A tyrosine sits on one strand of this target, a PKD domain-containing protein from Kribbella, offering a broad ring to pack against and a hydroxyl that can hydrogen-bond. It belongs to a site of strands and loops rich in valine and threonine.

Target sequence: MKVQPNGRTLVNLDTIVYTDDSKMTRTTVTLLGFPVVVEATPISYTWSFGDGSPALTTSTPGKAYPSKEITHKYMKRAAVSLTLTTNYAARFNVADTGWQYVDGTVPITGPATPLLVREAVPVLVDPGR

Starting design, a 77-residue minibinder: NSILKKQLKELKAILEYLDEQLKAMAEEEEGDGDEDEEEEEYREKRRMQLVMAYLATKGVIKFIENQIKFEEAAAKQ

The predicted pose of the binder on its target:
Amino acid sequence: MKVQPNGRTLVNLDTIVYTDDSKMTRTTVTLLGFPVVVEATPISYTWSFGDGSPALTTSTPGKAYPSKEITHKYMKRAAVSLTLTTNYAARFNVADTGWQYVDGTVPITGPATPLLVREAVPVLVDPGR
Amino acid sequence: NSILKKQLKELKAILEYLDEQLKAMAEEEEGDGDEDEEEEEYREKRRMQLVMAYLATKGVIKFIENQIKFEEAAAKQ
């Protein structure tokens, strides 16, 4: 999960969220000595903003600045933790015996992203130092 | 049949381990804003490896459960 601005945002500022996890991933996992090819595709994303706001579910991964595709405004100073739950559709193939789908979709929650929500304050600058 | 049940038990133990690892990663906060790009990339790669292993294990468990049910129903007939 990616957040812009990273680490710190302002009250009433559009905070952008996005993920690079948007494409089908294919890999081979060995289970009990058998090779299993697995393909997983994100089909939806559930964003938790950590401020008591309702979670947001999107079908898109968002985009980095300047697109502002998925944004959230924090309205109070706080330290918050954002999380992303990605819902995967997956299929697997055990030792080339044929493709099978994982039943339903599988929600996987990623690591929390910390964010400090601050108010804009005047900055006293000493340009001679 | 007993082989399938042994394999199912082993796969369920693997799934539980992977679930614990994914939960531990979800409880970690990503860098305190000081993590560099290489550390983030490494963490995301490891996370995705766990996700793929979890998905594969979950799928195979369900497949083996269905196979056991089918064999047991046939044996009762």

That tyrosine is the target's Tyr88. The binder's second helix lies across it and the nearby Val38, Phe92, Val106 and Ile108. The first helix reaches target Leu32, while its end and the following loop run beside target Thr109 to Pro114.

Nothing here is measured in a lab: the structures are computed, and so is each verdict on the interface. Every trial makes substitutions in the incumbent, the best binder so far, and is compared with it.

Problem 1. What does I14M/A26S do in the first helix?

Solution. It ranks worse, so the start remains the incumbent. Binder Ala26 packs on target Thr109 and shares a backbone hydrogen bond with Ala112; serine gives up both for Pro111. Binder Glu30 also loses its bond to Ala112, and Met14 loses isoleucine's faint touch on target Leu32. A disturbed backbone pairing is a plausible cause, though neither substitution is isolated.

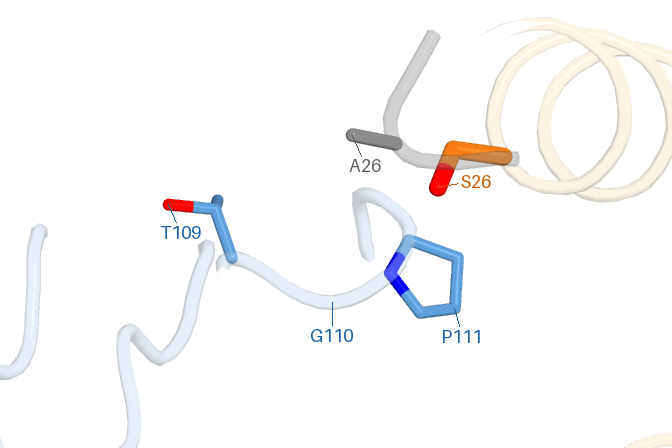
A26S beside target Thr109, Gly110 and Pro111, with the old side chain gray, the new one orange and target residues blue. Only one of the repeated predictions is pictured each time, with dashes for its possible hydrogen bonds; the text goes by what most predictions agree on, which may be fewer bonds.

Problem 2. How does V51T/K62Q fare in the second helix?

Solution. This pair ranks better and becomes the incumbent. Binder Thr51, similar in shape to valine, keeps the packing on target Tyr88 and Ile108. Where binder Lys62 only grazes target Asp103, glutamine packs on Val102 and Asp103 and hydrogen-bonds to the backbone of Tyr101 and Asp103. An amide suits exposed loop backbone and may explain the gain, but the credit belongs to the pair.

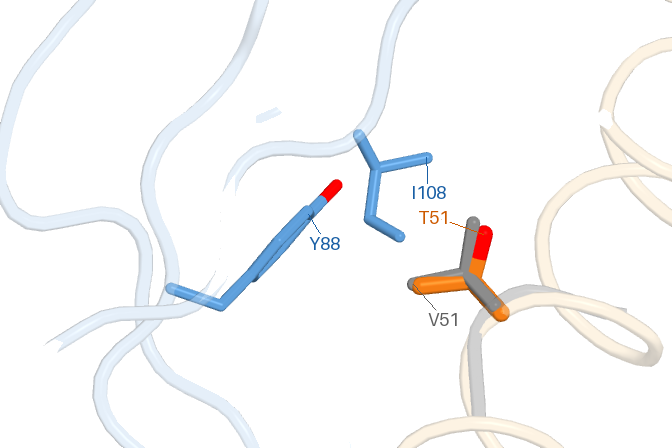
V51T with target Tyr88 and Ile108.

Problem 3. What follows from I14L/G33P/G59A?

Solution. The design ranks worse. Binder Ala59 packs on target Phe92, which glycine only brushes, but Leu14 has no stable contact, and position 33 has none before or after. Binder Glu10 leaves target Leu32, and binder Tyr54 leaves Ile108. The added methyl, or proline's stiffening of the loop, might unsettle the fit.

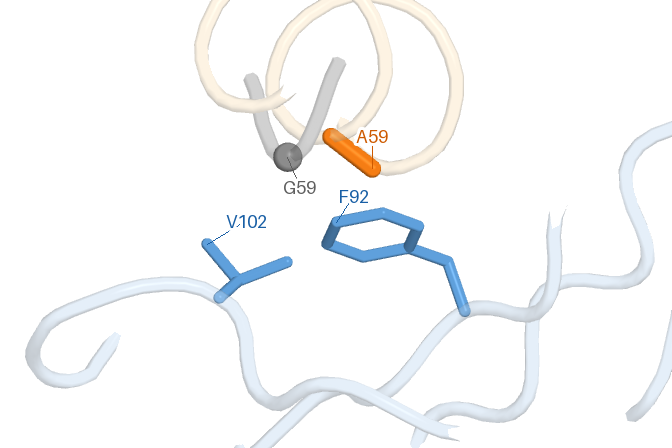
G59A with target Phe92 and Val102.

Problem 4. Does E30A/N66Q change the ranking?

Solution. Hardly, and the incumbent stays. Binder Ala30 loses glutamate's packing on target Pro111 but keeps the backbone bond to Ala112, which needs no particular side chain. Binder Gln66 just reaches target Gln100. Binder Arg47 gains a salt bridge to target Asp21 and a hydrogen bond to Tyr88, with no net benefit.

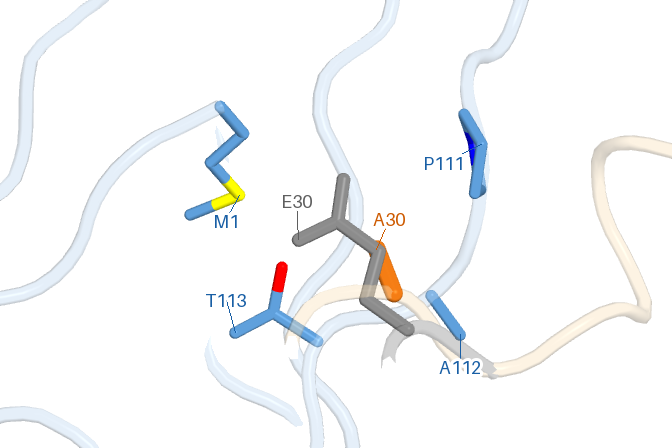
E30A near target Pro111, Ala112 and Thr113.

Problem 5. And if N66Q comes with another partner, as M48E/N66Q?

Solution. The ranking is about level again. Binder Glu48 packs on target Thr25 as methionine does, and Gln66 remains marginal. Threonine is partly polar, which may be why a charged neighbor is tolerated.

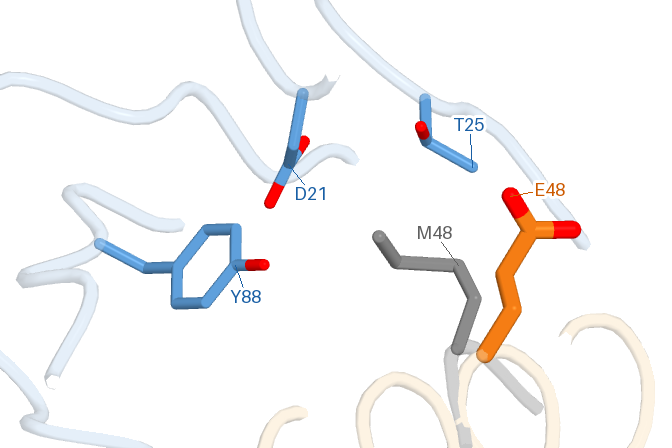
M48E with target Asp21, Thr25 and Tyr88.

Problem 6. What comes of E29G/L55M, one in the loop and one in the second helix?

Solution. There is no real change in rank. Binder Met55 keeps leucine's contacts with target Tyr88, Ala90 and Val106 and adds Ala40, so a flexible hydrophobic chain appears to serve equally well. Binder Gly29 gives up glutamate's packing on target Pro114 at no evident cost.

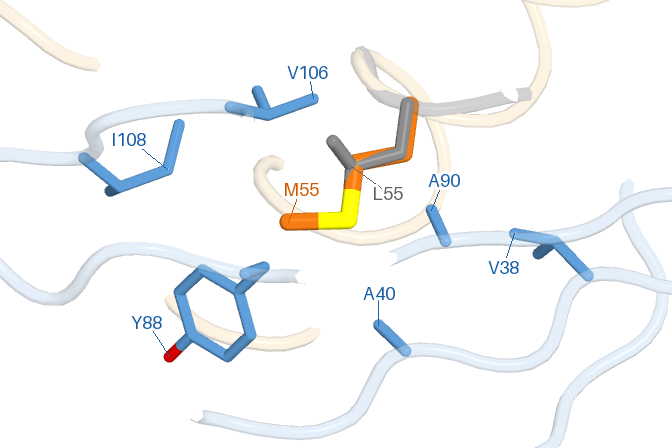
L55M among target Val38, Ala40, Tyr88, Ala90, Val106 and Ile108.

Problem 7. Where does E28D/Y54A land?

Solution. It ranks far worse, and no reliable complex is predicted. In the incumbent, binder Tyr54 covers target Val106 and Ile108, a hydrophobic surface that alanine is too small to shield. Losing the ring is the likelier cause, although the shorter Asp28 could also disturb the binder's loop.

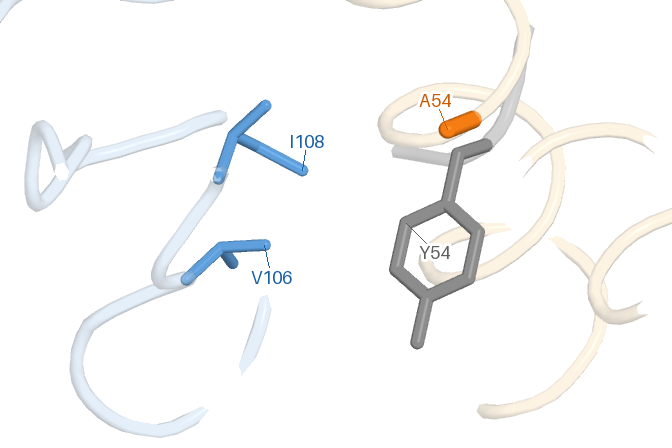
Y54A with target Val106 and Ile108.

Problem 8. What happens with E29K/E30Q/L55R?

Solution. The variant ranks far worse, with no dependable placement on the target. The loop substitutions remove acidic residues beside target Pro111 and Pro114. Arginine at binder position 55 would bring a charge to leucine's seat against target Tyr88, Ala90 and Val106. Burying charge is costly, and both loop positions have already tolerated change, so suspicion falls on Arg55.

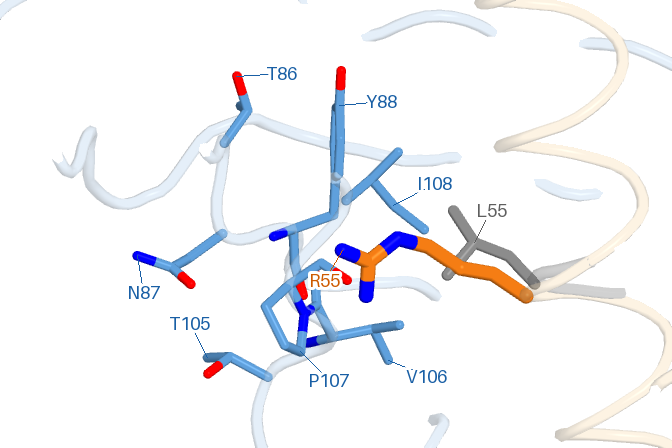
L55R, laid onto the earlier design's pose, near target Tyr88, Val106 and Ile108.

Problem 9. How about E29K/R47L/A56N?

Solution. These rank worse. Binder Ala56 rests on target Val29 and Val38; asparagine also reaches Val36, placing a polar amide among side chains that cannot hydrogen-bond with it. That mismatch may be the cost. However, binder Lys29 also loses target Pro114, while Leu47 settles on Gly110, so the cause is not isolated.

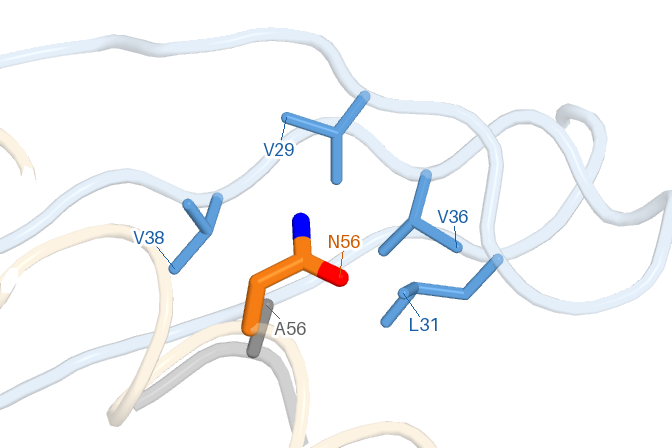
A56N with target Val29, Leu31, Val36 and Val38.

Problem 10. What is the effect of E40L/K58I?

Solution. The rank scarcely moves. Binder Leu40 drops glutamate's salt bridge to target Lys2, and Ile58 packs on target Val106 as lysine does. The bridge seems dispensable, and lysine's hydrocarbon stem may already supply the packing needed.

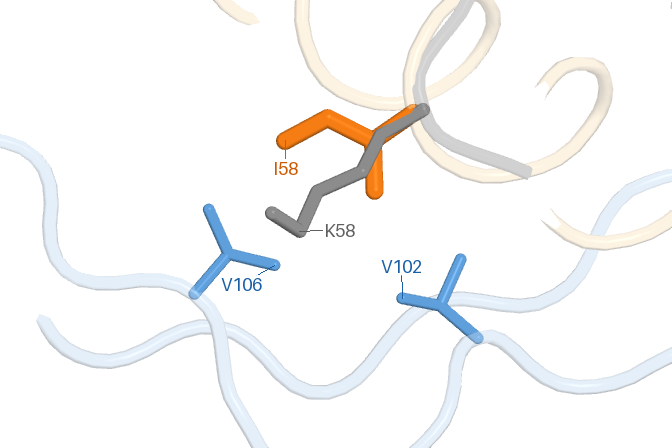
K58I with target Val102 and Val106.

Problem 11. What does A26V/L55A/V60I bring?

Solution. It ranks far worse. Binder Ala55 retains target Val106 but loses Tyr88 and Ala90, probably leaving a hollow in the interface. Binder Val26 only skims target Thr109 and Gly110, and the backbone bonds from positions 26 and 30 to Ala112 disappear. Binder Ile60 adds target Val94 to Val36 and Phe92, without rescuing the design.

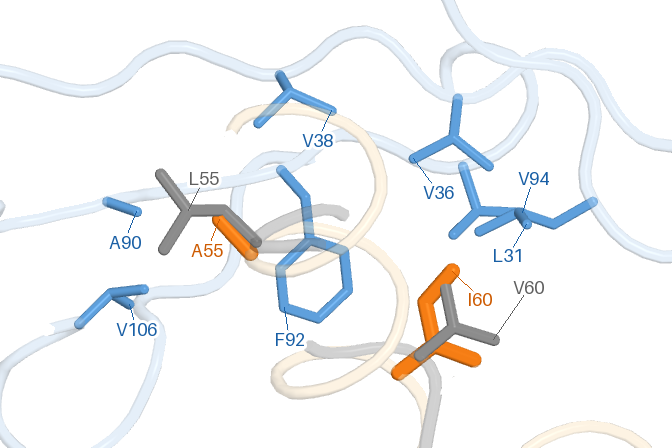
L55A and V60I with target Val36, Val38, Ala90, Phe92, Val94 and Val106.

Problem 12. How do two larger side chains, A26L/G59V, perform?

Solution. They rank far worse, and the binder shifts on the target. Glycine at binder position 59 lies lightly by target Phe92 and Val102, whereas valine meets Val38, Ala90 and Val106. Binder Leu26 trades target Thr109 and the Ala112 bond for Pro111. Valine's branches may leave the helix too little room, though Leu26 could contribute.

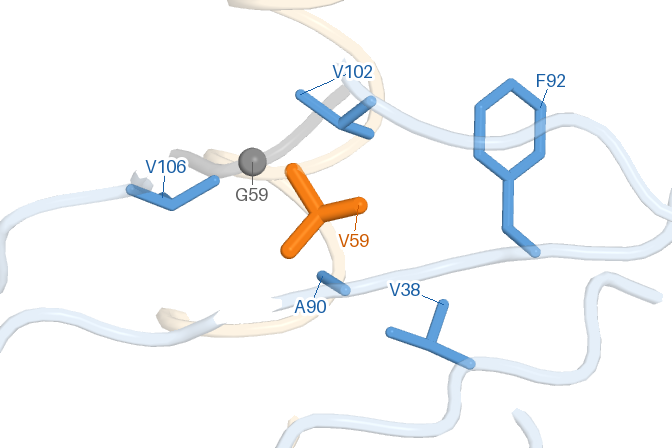
G59V, with the old binder laid onto the new pose, near target Val38, Ala90, Phe92, Val102 and Val106.

Problem 13. What about E10F/E30D/A56V?

Solution. This combination ranks far worse, for reasons the contacts leave unclear. Binder Phe10 still packs on target Leu32, and Asp30 loses Pro111 but keeps its Ala112 bond. Binder Val56 adds target Val36, as asparagine does. Both enlargements at 56 accompany a decline, hinting that size matters there as well as polarity.

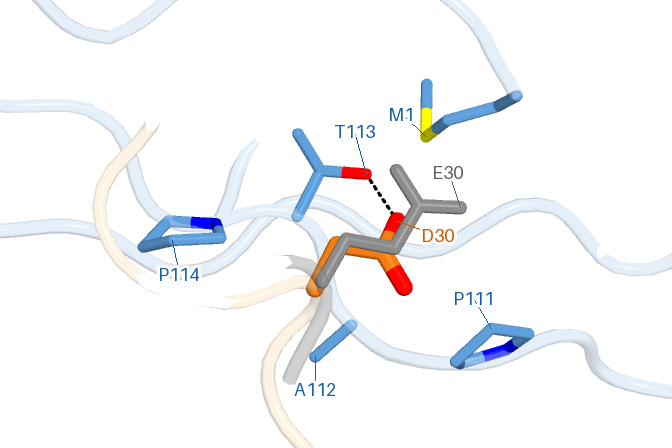
E30D near target Pro111, Ala112, Thr113 and Pro114.

Problem 14. What results from A26Y/M52E/Q62V?

Solution. The design ranks far worse and has no trustworthy predicted pose. Binder Met52 spreads over target Thr25, Arg26, Thr27, Val38, Glu39 and Ala40, where a partly buried glutamate would probably fit poorly. Binder Val62 cannot make glutamine's side-chain hydrogen bonds, and Tyr26 adds bulk by target Thr109. Any of these could be responsible.

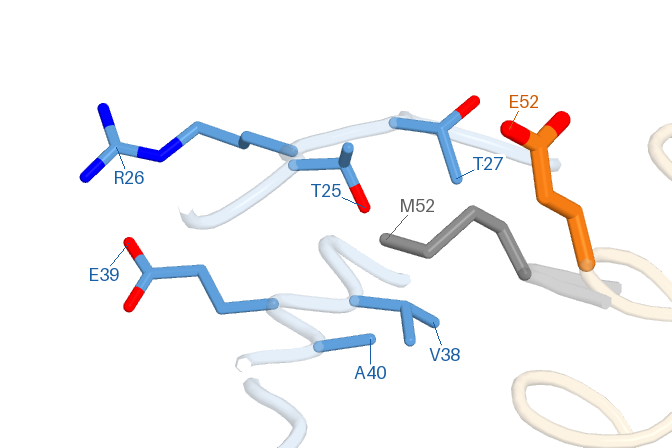
M52E with target Thr25, Arg26, Thr27, Val38, Glu39 and Ala40.

Problem 15. Around the binder's loop, what does A26R/E29K/E30W do?

Solution. It ranks about even. Binder Arg26 packs on target Thr109 and Gly110 and preserves the Ala112 backbone bond, while Lys29 and Trp30 make little or no contact. So position 26 need not be small. Serine, valine and leucine all lose that bond in designs that rank worse, suggesting that backbone geometry matters more than size.

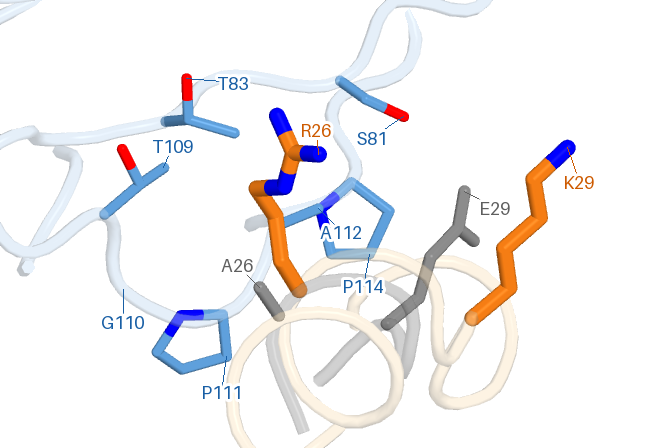
A26R and E29K near target Thr109, Gly110, Pro111, Ala112 and Pro114.

Problem 16. How does E10D/L11I/Y54Q compare?

Solution. It ranks far worse, with no convincing complex. Binder positions 10 and 11 both pack on target Leu32 in the incumbent, and reshaping them may hurt. Glutamine at 54 also removes the ring from target Val106 and Ile108. Both replacements of binder Tyr54 now coincide with a collapse, strengthening the case for that ring.

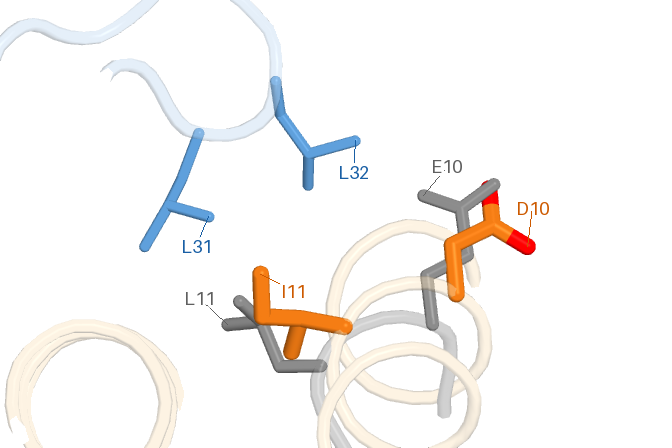
L11I and E10D with target Leu31 and Leu32.

Problem 17. What do the hydrophobic exchanges L55I/V60M/I64V yield?

Solution. They rank better, and all are carried into a new incumbent. Binder Ile55 keeps target Tyr88 and Val106 and exchanges Ala90 for Val38. Binder Met60 moves from valine's partners, target Val36 and Phe92, to Leu31, Phe34 and Val94. Binder Phe63 switches from target Gln100 to Val94, and position 64 stays out of contact. Methionine's reach into this hydrophobic patch plausibly helps, but its share cannot be separated.

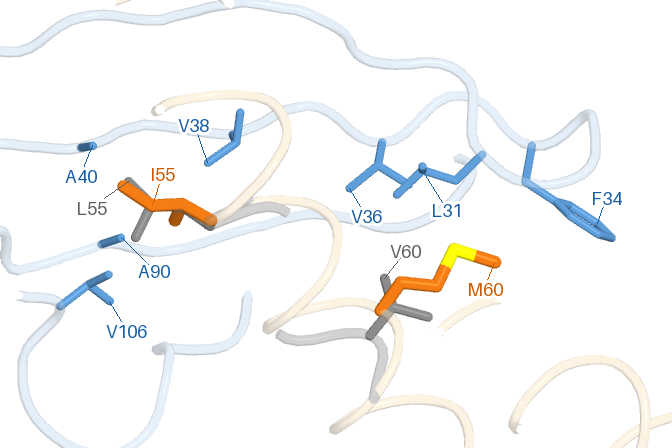
L55I and V60M with target Leu31, Phe34, Val36, Val38, Ala90 and Val106.

Problem 18. On this background, what does E30A/E39T/G59A do?

Solution. The rank holds roughly steady, and the incumbent stands. Binder Ala30 packs on target Ala112 without the backbone bond, Thr39 makes no lasting contact, and Ala59 again meets target Phe92. A methyl at 59 is thus tolerable here, so the decline in trial 3 may reflect its companions or the earlier background.

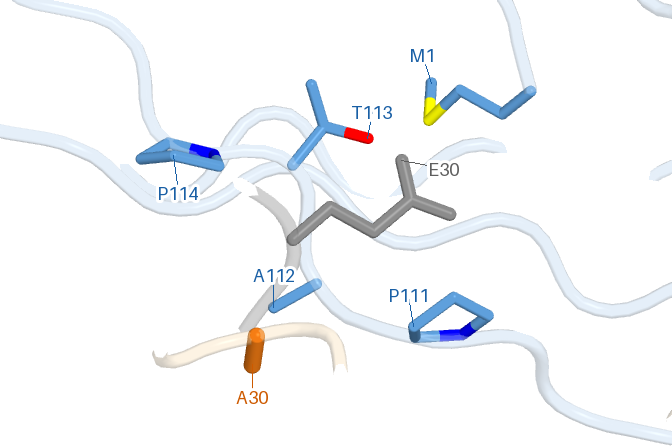
E30A with target Pro111, Ala112, Thr113 and Pro114.

Problem 19. Does K5Y/E30A make a difference?

Solution. No appreciable one. Binder position 5 stays clear of the target as lysine or tyrosine. Binder Ala30 is only just in touch with target Ala112, so even this position's backbone bond appears expendable.

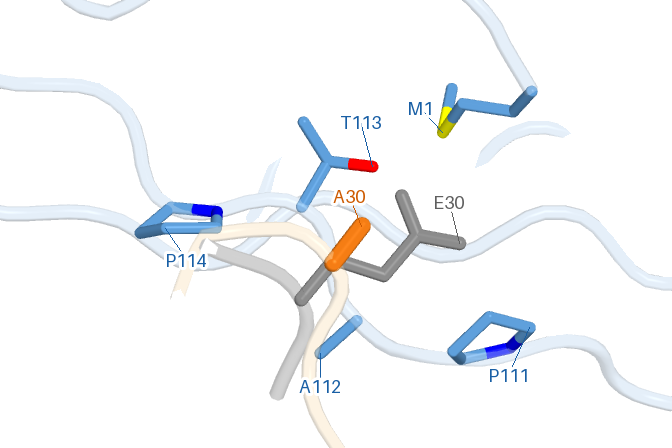
E30A beside target Pro111, Ala112 and Thr113.

The best design overall comes from trial 17 and carries V51T/L55I/V60M/K62Q/I64V. It ranks far better than the start, and its predicted interface is confident, though whether it binds is unknown.

Final design: NSILKKQLKELKAILEYLDEQLKAMAEEEEGDGDEDEEEEEYREKRRMQLTMAYIATKGMIQFVENQIKFEEAAAKQ

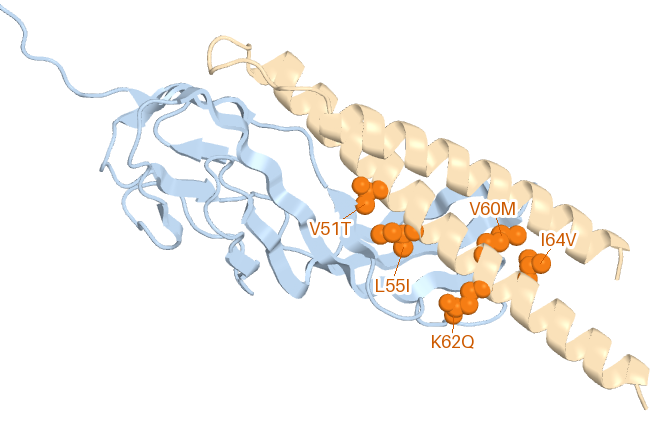
The whole final complex, with the target pale blue, the binder pale orange and side chains that differ from the start as orange spheres.

What does this target want? The predictions favor a helix laid closely along its hydrophobic strands, with the caveat that every substitution is judged in company. On the binder, they favor a ring at 54 over target Val106 and Ile108, a medium-sized hydrophobic residue at 55 against Tyr88, and methionine at 52 across Thr25, Thr27, Val38 and Ala40. Methionine at 60 reaches target Leu31, Phe34 and Val94, threonine at 51 rests on Tyr88, and glutamine at 62 bonds to the backbone of Tyr101 and Asp103.

They also favor alanine at binder position 56, glycine or alanine at 59, and a residue at 26 that can pair with the backbone of target Ala112. Binder positions 5, 29, 30, 40, 48, 58 and 66 each tolerate at least one substitution. The changes to avoid, on these predictions, are charge at 52 or 55, alanine at 55, loss of the ring at 54, and extra bulk where the helix lies closest, at 56 and 59.